User: My target is a PLAT domain-containing protein from Streptomyces, and my binder is a helical, 66-residue minibinder.

Target: MRLRSKSMLFVAASVAFLSATTITSASAATGVVLSAETTGAFGDAYVTFASRTYASKIEFRSVDTLADGHHARLRLITKRSNGVQATWPWRINYGGKGAQPEWTTSLTDKEGIAEVRLQVCRGEGDALINCVYSDWRSNGLA

Starting binder: MITKEELLEELFKRMKQNKKDSKKYYKILIIVLKVQDMDDEEFSDLIEKYSGSIDELVDALIKAEQ

Modelled complex:
């Protein structure tokens, strides 16, 4: 058995028969990594949750990957328990190709933070040229 | 005991120490994706093989991910 590749077969087999859609949130954590890339812009982030309503530390990094006079930007998007999405302020990287600024902040939503994802875009002024989203990651304390 | 949150945080720090698209950055990102998707049993199995500091665990994971 490919022991080292982790007993994924173990886990998958025990779940596959009964409730494929009732996904275990056992893999949900209080800290999650987000990552996304589109032409000219890359971003990653680490989000630490402290409660259902509070992300106590959010670390962003933006990377500008194209020398074309445009900028890179990113923001967090959250989903409440009722499915309503919220958008949070942009962080904009004006530093040119190779620039990798970082920001640290926190976030409170009294309606809850059930899931989080990163939106990464290439832009010019206020215009968004191309954008991508990371996967959603769950708040393990939600 | 090393928690999943502690491991992910340290992996992210290591990821940021590397240039985007570097071989080492990508290697660490793959590890992050695997760890994020582990359930409790899978994670417990992982940390049982590594003792010592979180830095030593991260170093071992990076070395093994070839």
């Amino acid at each position: 058995m490919r022991l080292r590749s982790k007993s994924m077969l173990f886990v998958a087999a025990s779940v596959a028969f009964l409730s494929a859609t009732t996904i275990t949130s056992a893999s949900a954590a209080t800290g999650v990594v987000l990552s996304a890339e589109t032409t000219g812009a890359f971003g990653d982030a680490y989000v630490t949750f402290a409660s259902r309503t509070y992300a106590s530390k959010i670390e962003f990094r933006s990377v500008d990957t194209l020398a074309d006079g445009h900028h890179a930007r990113l923001r967090l998007i959250t989903k409440r328990s009722n499915g309503v999405q919220a958008t949070w302020p942009w962080r904009i990287n004006y530093g040119g190709k190779g620039a990798q600024p970082e920001w640290t902040t926190s976030l409170t939503d009294k309606e809850g933070i059930a899931e989080v994802r990163l939106q990464v875009c290439r832009g010019e002024g206020d215009a968004l040229i191309n954008c991508v989203y990371s996967d959603w990651r769950s708040n393990g304390l939600a | 005991m090393i928690t999943k949150e502690e491991l992910l945080e340290e992996l992210f720090k290591r990821m940021k120490q590397n240039k985007k698209d570097s071989k080492k950055y990508y290697k660490i990102l793959i590890i992050v994706l695997k760890v994020q998707d582990m359930d409790d049993e899978e994670f417990s199995d992982l940390i049982e093989k590594y003792s010592g500091s979180i830095d030593e665990l991260v170093d071992a994971l990076i070395k093994a991910e070839q």

What is the site like?

Reply: It is mostly beta strand, with target Val33, Phe42 and Tyr46 among charged side chains. Every structure and outcome here is a computed view of the interface, with nothing measured in a lab.

User: Binder Leu8 grazes target Val33, Glu9 meets target Tyr46 and Lys57, and binder Lys49 has no lasting contact. Will the target be bound less tightly after p.Leu8Arg/p.Glu9Tyr/p.Lys49Tyr?

Reply: No, about equally tightly, by prediction. Arg8 hydrogen-bonds to the target's Gly31 backbone and Tyr9 to its Glu59, but salt bridges to target Lys57 and Glu59 disappear, perhaps cancelling the gains. The starting binder remains the template, the best design so far.

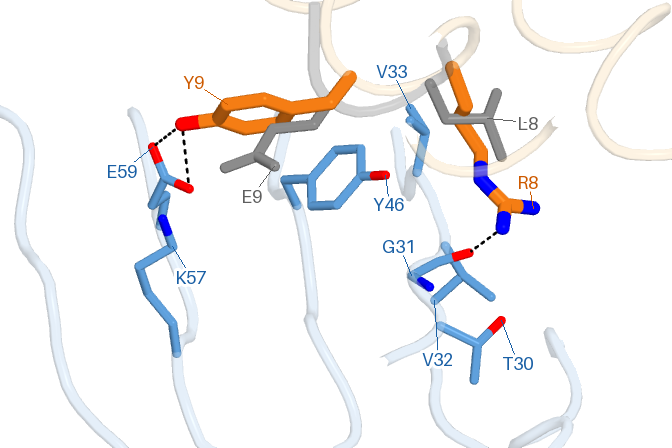
Mutations p.Leu8Arg/p.Glu9Tyr near target Gly31, Tyr46 and Glu59, with old side chains gray, new ones orange and target residues blue. Dashes in these pictures mark polar contacts in a single prediction; the text goes by what most predictions agree on, which may be fewer bonds.

User: Binder Asp45, in helix 3, has no stable target partner. If p.Asp45Asn is made, does binding suffer?

Reply: No, it is expected to hold steady. The pose moves, but Asn45 finds no partner either. The template stays.

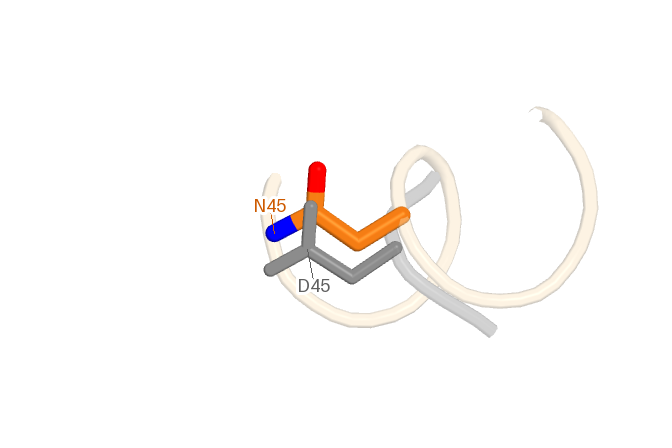
Mutation p.Asp45Asn, with the old binder overlaid on the new pose and no target residue nearby.

User: Binder Tyr25 contacts target Phe42 and Asp44, Gln36 hydrogen-bonds to the target's Val33 backbone, and binder Tyr50 lacks a partner. Assuming p.Tyr25Phe/p.Gln36Met/p.Tyr50Trp, is binding predicted to drop?

Reply: Yes, it is predicted to drop sharply, and no reliable pose emerges. Removing two hydrogen-bonding groups from helix 2 may be responsible, though no single mutation can be blamed.

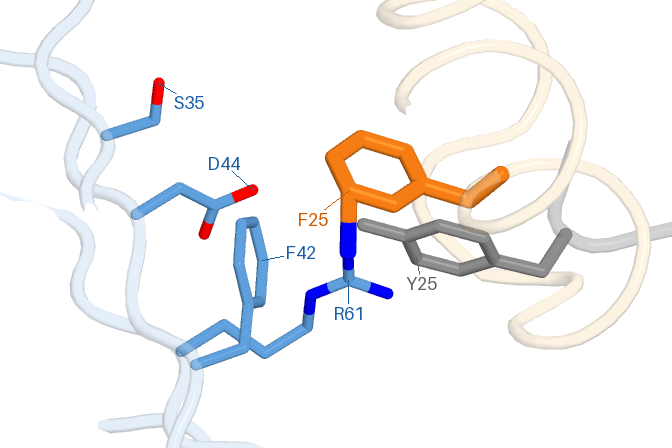
Mutation p.Tyr25Phe near target Phe42, Asp44 and Arg61.

User: Binder Leu29 brushes target Ser35, while binder Gln36 and Asp37 both meet target Arg137. Does p.Leu29Pro/p.Gln36Leu/p.Asp37Arg make a better or a worse binder?

Reply: A worse one in the prediction, with its placement uncertain. Proline could distort helix 2, leucine lacks glutamine's hydrogen-bonding amide, and arginine could repel target Arg137.

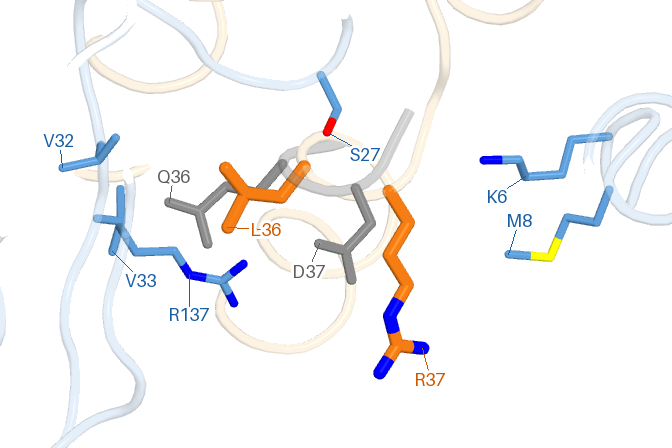
Mutations p.Gln36Leu/p.Asp37Arg, overlaid on the earlier pose, near target Val33 and Arg137.

User: Binder Asp37 forms a salt bridge with target Arg137. Judge the p.Asp37Tyr variant: does binding drop?

Reply: Yes, predicted binding drops, and the binder cannot be placed with confidence. This lone mutation suggests that the charge pair helps anchor helix 2.

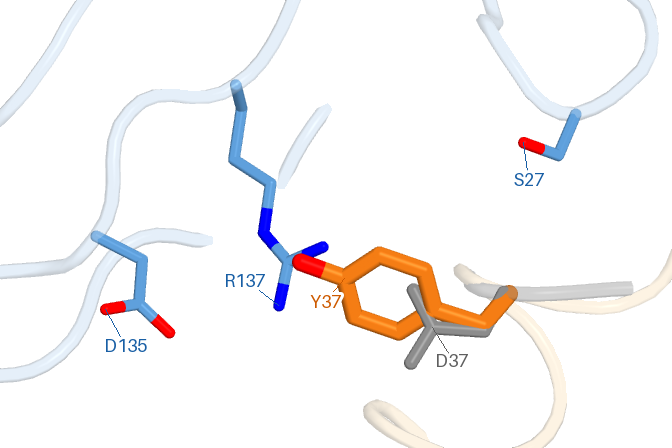
Mutation p.Asp37Tyr, overlaid on the earlier pose, near target Asp135 and Arg137.

User: Binder Glu42 makes no persistent target contact. True or false: compared with the template, p.Glu42Asp changes binding very little.

Reply: True, as modelled. Despite a shifted pose, the shorter acid also stays unengaged. The template is unchanged.

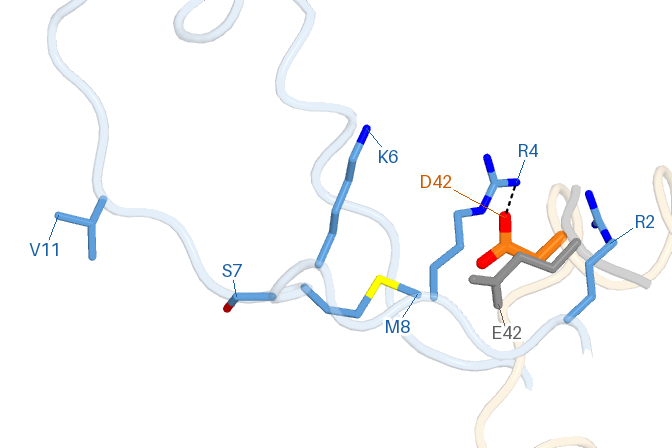
Mutation p.Glu42Asp with target Arg2, Arg4 and Lys6.

User: Binder Phe12, in helix 1, rests against target Val33, Asp44, Ala45 and Tyr46. Will the target be bound less tightly after p.Phe12Trp?

Reply: No, far more tightly, by prediction. Trp12 keeps those contacts and hydrogen-bonds to target Glu59, so the indole probably suits this spot by combining a broad ring with an NH donor. As the pose shifts, binder Lys19 gains target Gln100 and Glu102, binder Tyr25 bonds to target Arg61, and binder Glu9 leaves target Lys57 and Glu59. This variant becomes the template.

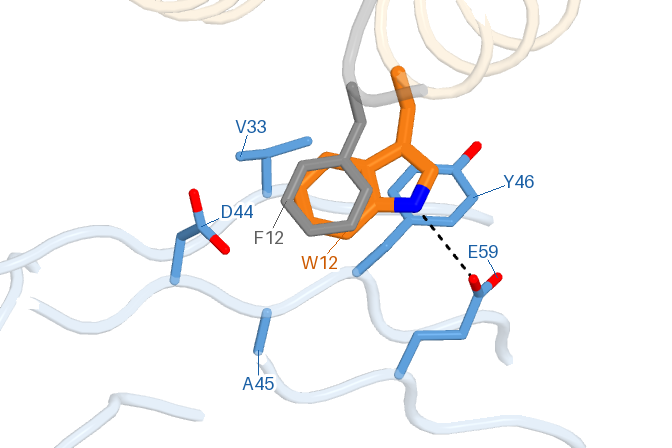
Mutation p.Phe12Trp among target Val33, Asp44, Ala45, Tyr46 and Glu59.

User: Binder Tyr25 now engages target Phe42, Asp44 and Arg61, Glu9 skims target Tyr46, and binder Phe43 has no partner. With p.Glu9Ala/p.Tyr25Arg/p.Phe43Tyr, would binding suffer?

Reply: Yes, computed binding suffers. Arg25 pairs with target Glu102, which binder Lys19 loses, and sits beside the positive target Arg61. That exchange looks costly, although this variant cannot separate the three mutations.

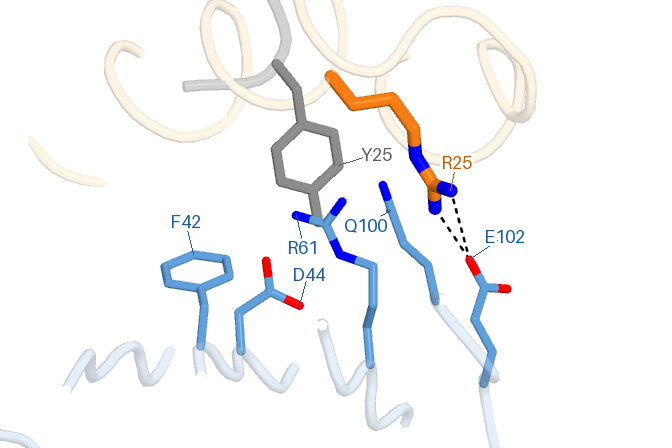
Mutation p.Tyr25Arg near target Phe42, Arg61 and Glu102.

User: Assume p.Tyr25Arg comes alone, replacing the tyrosine that bonds to target Asp44 and Arg61. Is binding predicted to drop?

Reply: Yes, it is predicted to drop, so this mutation is harmful by itself. Arg25 takes target Gln100 and Glu102 from binder Lys19. Those borrowed partners apparently cannot offset the like-charge neighbor and the loss of tyrosine's ring and hydroxyl.

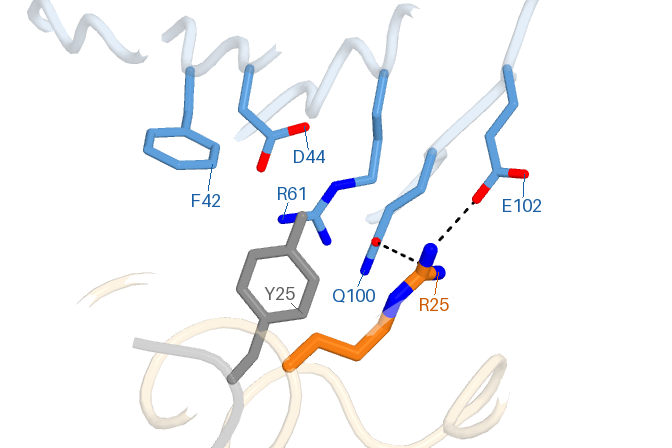
Mutation p.Tyr25Arg near target Arg61, Gln100 and Glu102.

User: Binder Glu5 touches target Ala29 and hydrogen-bonds to target Thr30. Does p.Glu5Asn make the binder better or worse?

Reply: Neither; predicted binding stays comparable. Asn5 bonds to the target's Ala29 backbone instead, plausibly an even trade. The template keeps Glu5.

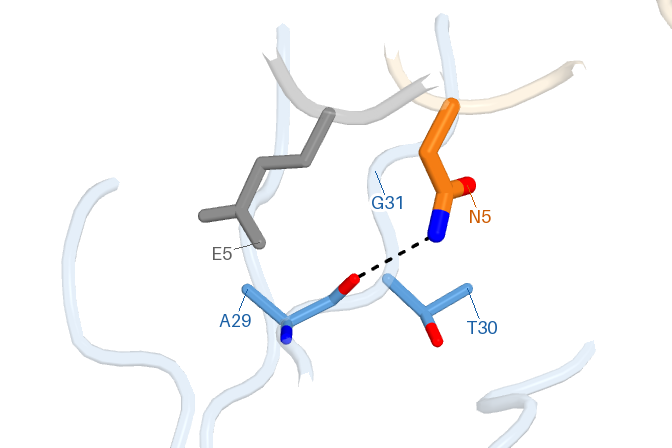
Mutation p.Glu5Asn beside target Ala29, Thr30 and Gly31.

User: Binder Leu8 and Met15 lightly touch target Tyr46 and Asp44 respectively, and binder Leu29 leans on target Ser35 and Phe42. Judge p.Leu8Met/p.Met15Glu/p.Leu29Ile: does binding drop?

Reply: Yes, modelled binding drops. Met8 settles against target Tyr46, but Glu15 brings negative charge near target Asp44, Ile29 loses target Phe42, and binder Trp12 loses target Val33. Repulsion and looser packing may both contribute.

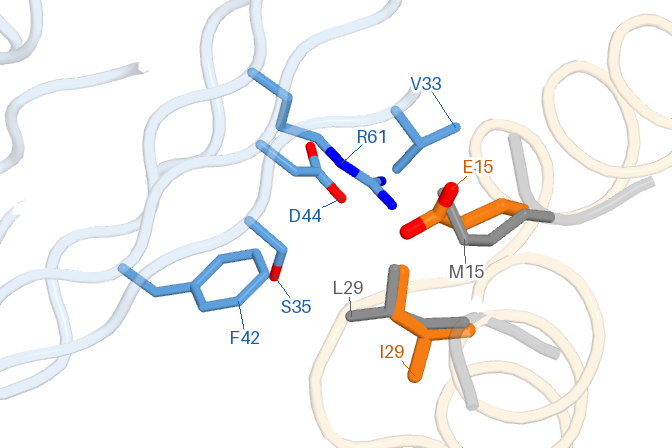
Mutations p.Met15Glu/p.Leu29Ile near target Ser35, Phe42 and Asp44.

User: Binder Glu5 holds target Thr30, while binder Phe43 and Asp55 lack target partners. True or false: p.Glu5Asn/p.Phe43Tyr/p.Asp55Glu changes binding very little.

Reply: True, by prediction. Asn5 bonds to target Thr30 and the Gly31 backbone, with no evident benefit, and the other two remain unengaged. The template stands.

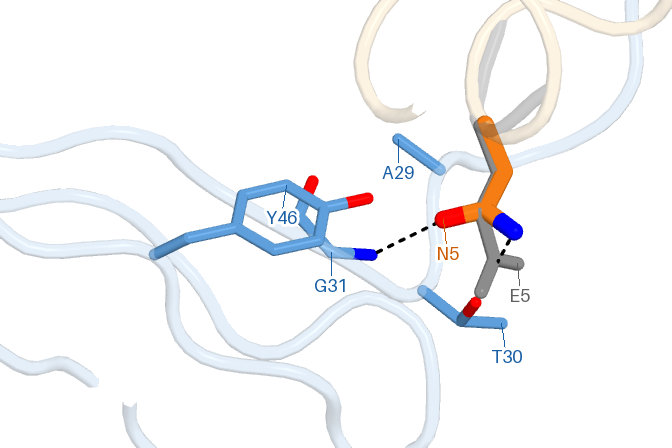
Mutation p.Glu5Asn near target Thr30 and Gly31, with the old binder overlaid on the new pose.

User: Besides Glu5's bond to target Thr30, binder Leu8 grazes target Gly31 and Tyr46, and binder Asp40 skims target Ser27. Will the target be bound less tightly after p.Glu5Ala/p.Leu8Asn/p.Asp40Glu?

Reply: No, about as tightly in the prediction, so the template stays. Ala5 and Asn8 make only faint contacts and Glu40 none that lasts, suggesting the bond to target Thr30 is dispensable.

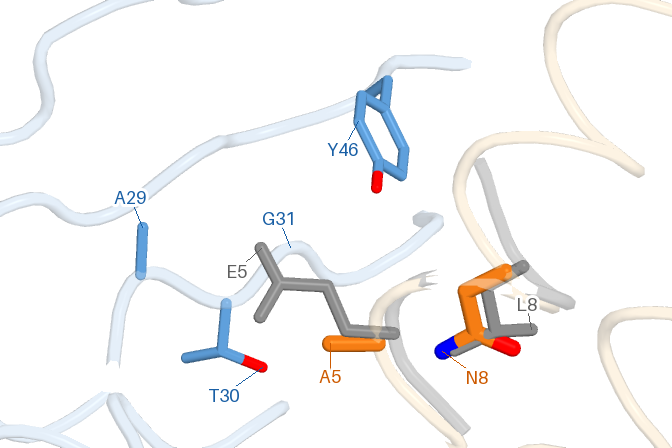
Mutations p.Glu5Ala/p.Leu8Asn near target Thr30, Gly31 and Tyr46.

User: If p.Asp40Glu alone alters that glancing contact with target Ser27, does binding suffer?

Reply: No, it is expected to hold steady. The contact fades and probably matters little. The mutation is not kept.

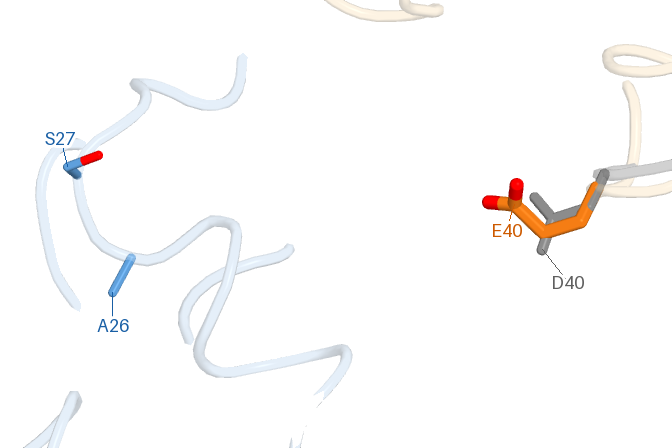
Mutation p.Asp40Glu near target Ala26 and Ser27.

User: Binder Tyr26 lies against target Phe42. Assuming p.Tyr26Phe, is binding predicted to drop?

Reply: No, it is predicted to stay level. Phe26 keeps the contact, so the hydroxyl seems unnecessary. The template retains tyrosine.

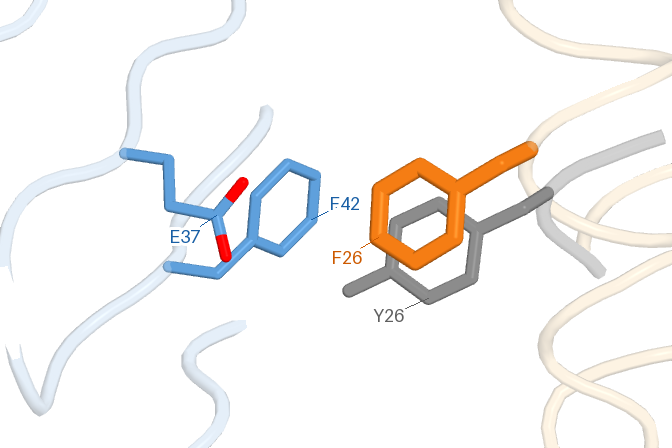
Mutation p.Tyr26Phe beside target Glu37 and Phe42.

User: Binder Met1 has no partner, Glu5 meets target Ala29 and Thr30, and binder Glu9 brushes target Tyr46. Does p.Met1Gln/p.Glu5Asn/p.Glu9Ala give a better or a worse binder?

Reply: A better one, as predicted, and it becomes the template. Asn5 bonds to target Thr30 and the Gly31 backbone, while binder Gln1 and Ala9 add no contacts. The same Asn5 bonds appear earlier without a gain, so the contacts do not explain this result.

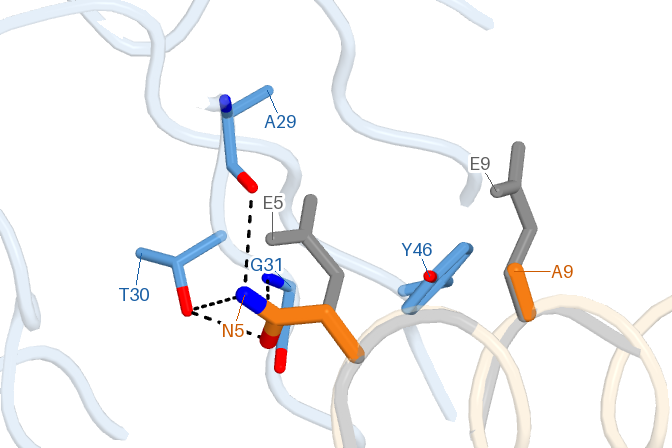
Mutations p.Glu5Asn/p.Glu9Ala near target Thr30, Gly31 and Tyr46, with the old binder overlaid on the new pose.

User: In this template, Tyr25 still engages target Phe42, Asp44 and Arg61. Judge p.Tyr25Arg here: does binding drop?

Reply: Yes, computed binding drops. Arg25 again reaches target Gln100 and Glu102 while crowding target Arg61. Binder Lys19 loses its salt bridge, Trp12 its hydrogen bond and Tyr26 its ring contact, suggesting that the disturbance spreads.

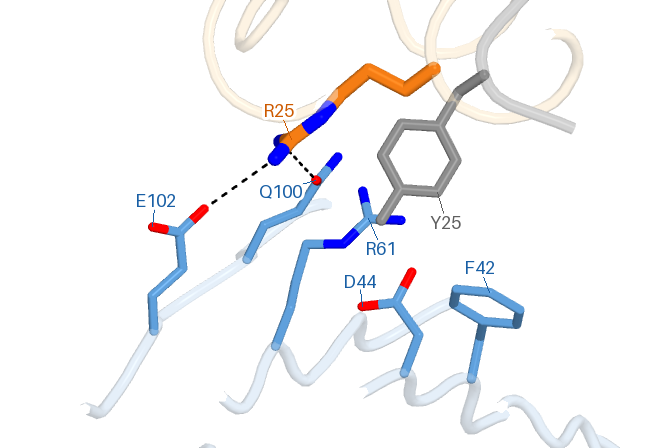
Mutation p.Tyr25Arg among target Phe42, Asp44, Arg61 and Glu102.

User: Binder Tyr26 rests on target Phe42. True or false: p.Tyr26Gly changes binding very little.

Reply: True, as modelled. Gly26 loses the contact, so even the ring appears to contribute little. The template is unchanged.

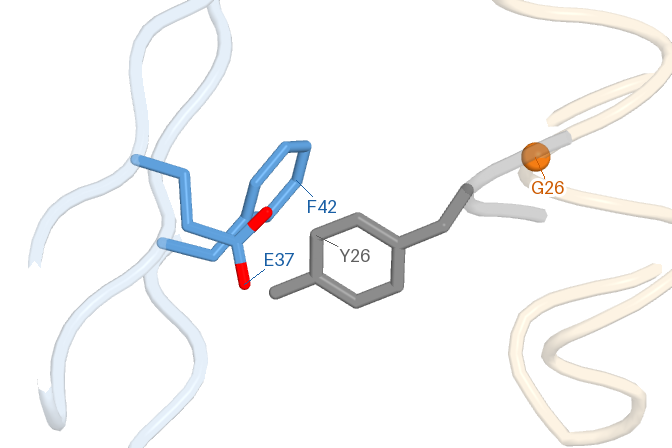
Mutation p.Tyr26Gly near target Glu37 and Phe42.

User: Which design is best overall, and what does this target want?

Reply: The best carries p.Met1Gln/p.Glu5Asn/p.Glu9Ala/p.Phe12Trp. It is predicted to bind far better than the start, with a confidently modelled interface.

Final binder: QITKNELLAELWKRMKQNKKDSKKYYKILIIVLKVQDMDDEEFSDLIEKYSGSIDELVDALIKAEQ

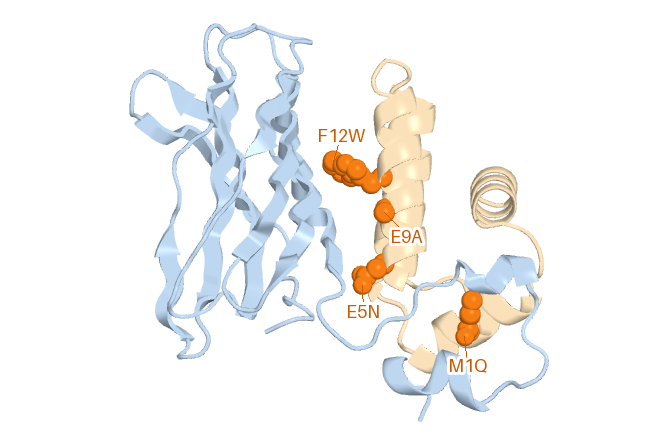
The final complex, with the target pale blue, the binder pale orange and side chains that differ from the start as orange spheres.

The predictions favor two aromatic binder residues that also form hydrogen bonds. Trp12 covers target Val33 and Asp44 through Tyr46 and bonds to target Glu59, while Tyr25 lies against target Phe42 and bonds to target Asp44 and Arg61. They also favor an acid at binder position 37, facing target Arg137.

Binder Lys16 and Lys19 pair with target Glu59 and Glu102, binder Leu29 and Val32 supply nonpolar packing, and binder Gln36 bonds to the target's Val33 backbone, though none is tested alone. Binder positions 5 and 26 appear tolerant, as does helix 3 of conservative mutations.

The predictions disfavor arginine at binder position 25 and losing the acid at 37. Combined mutations also suggest, less certainly, avoiding an acid at 15, proline at 29, and nonpolar replacements at 25 and 36.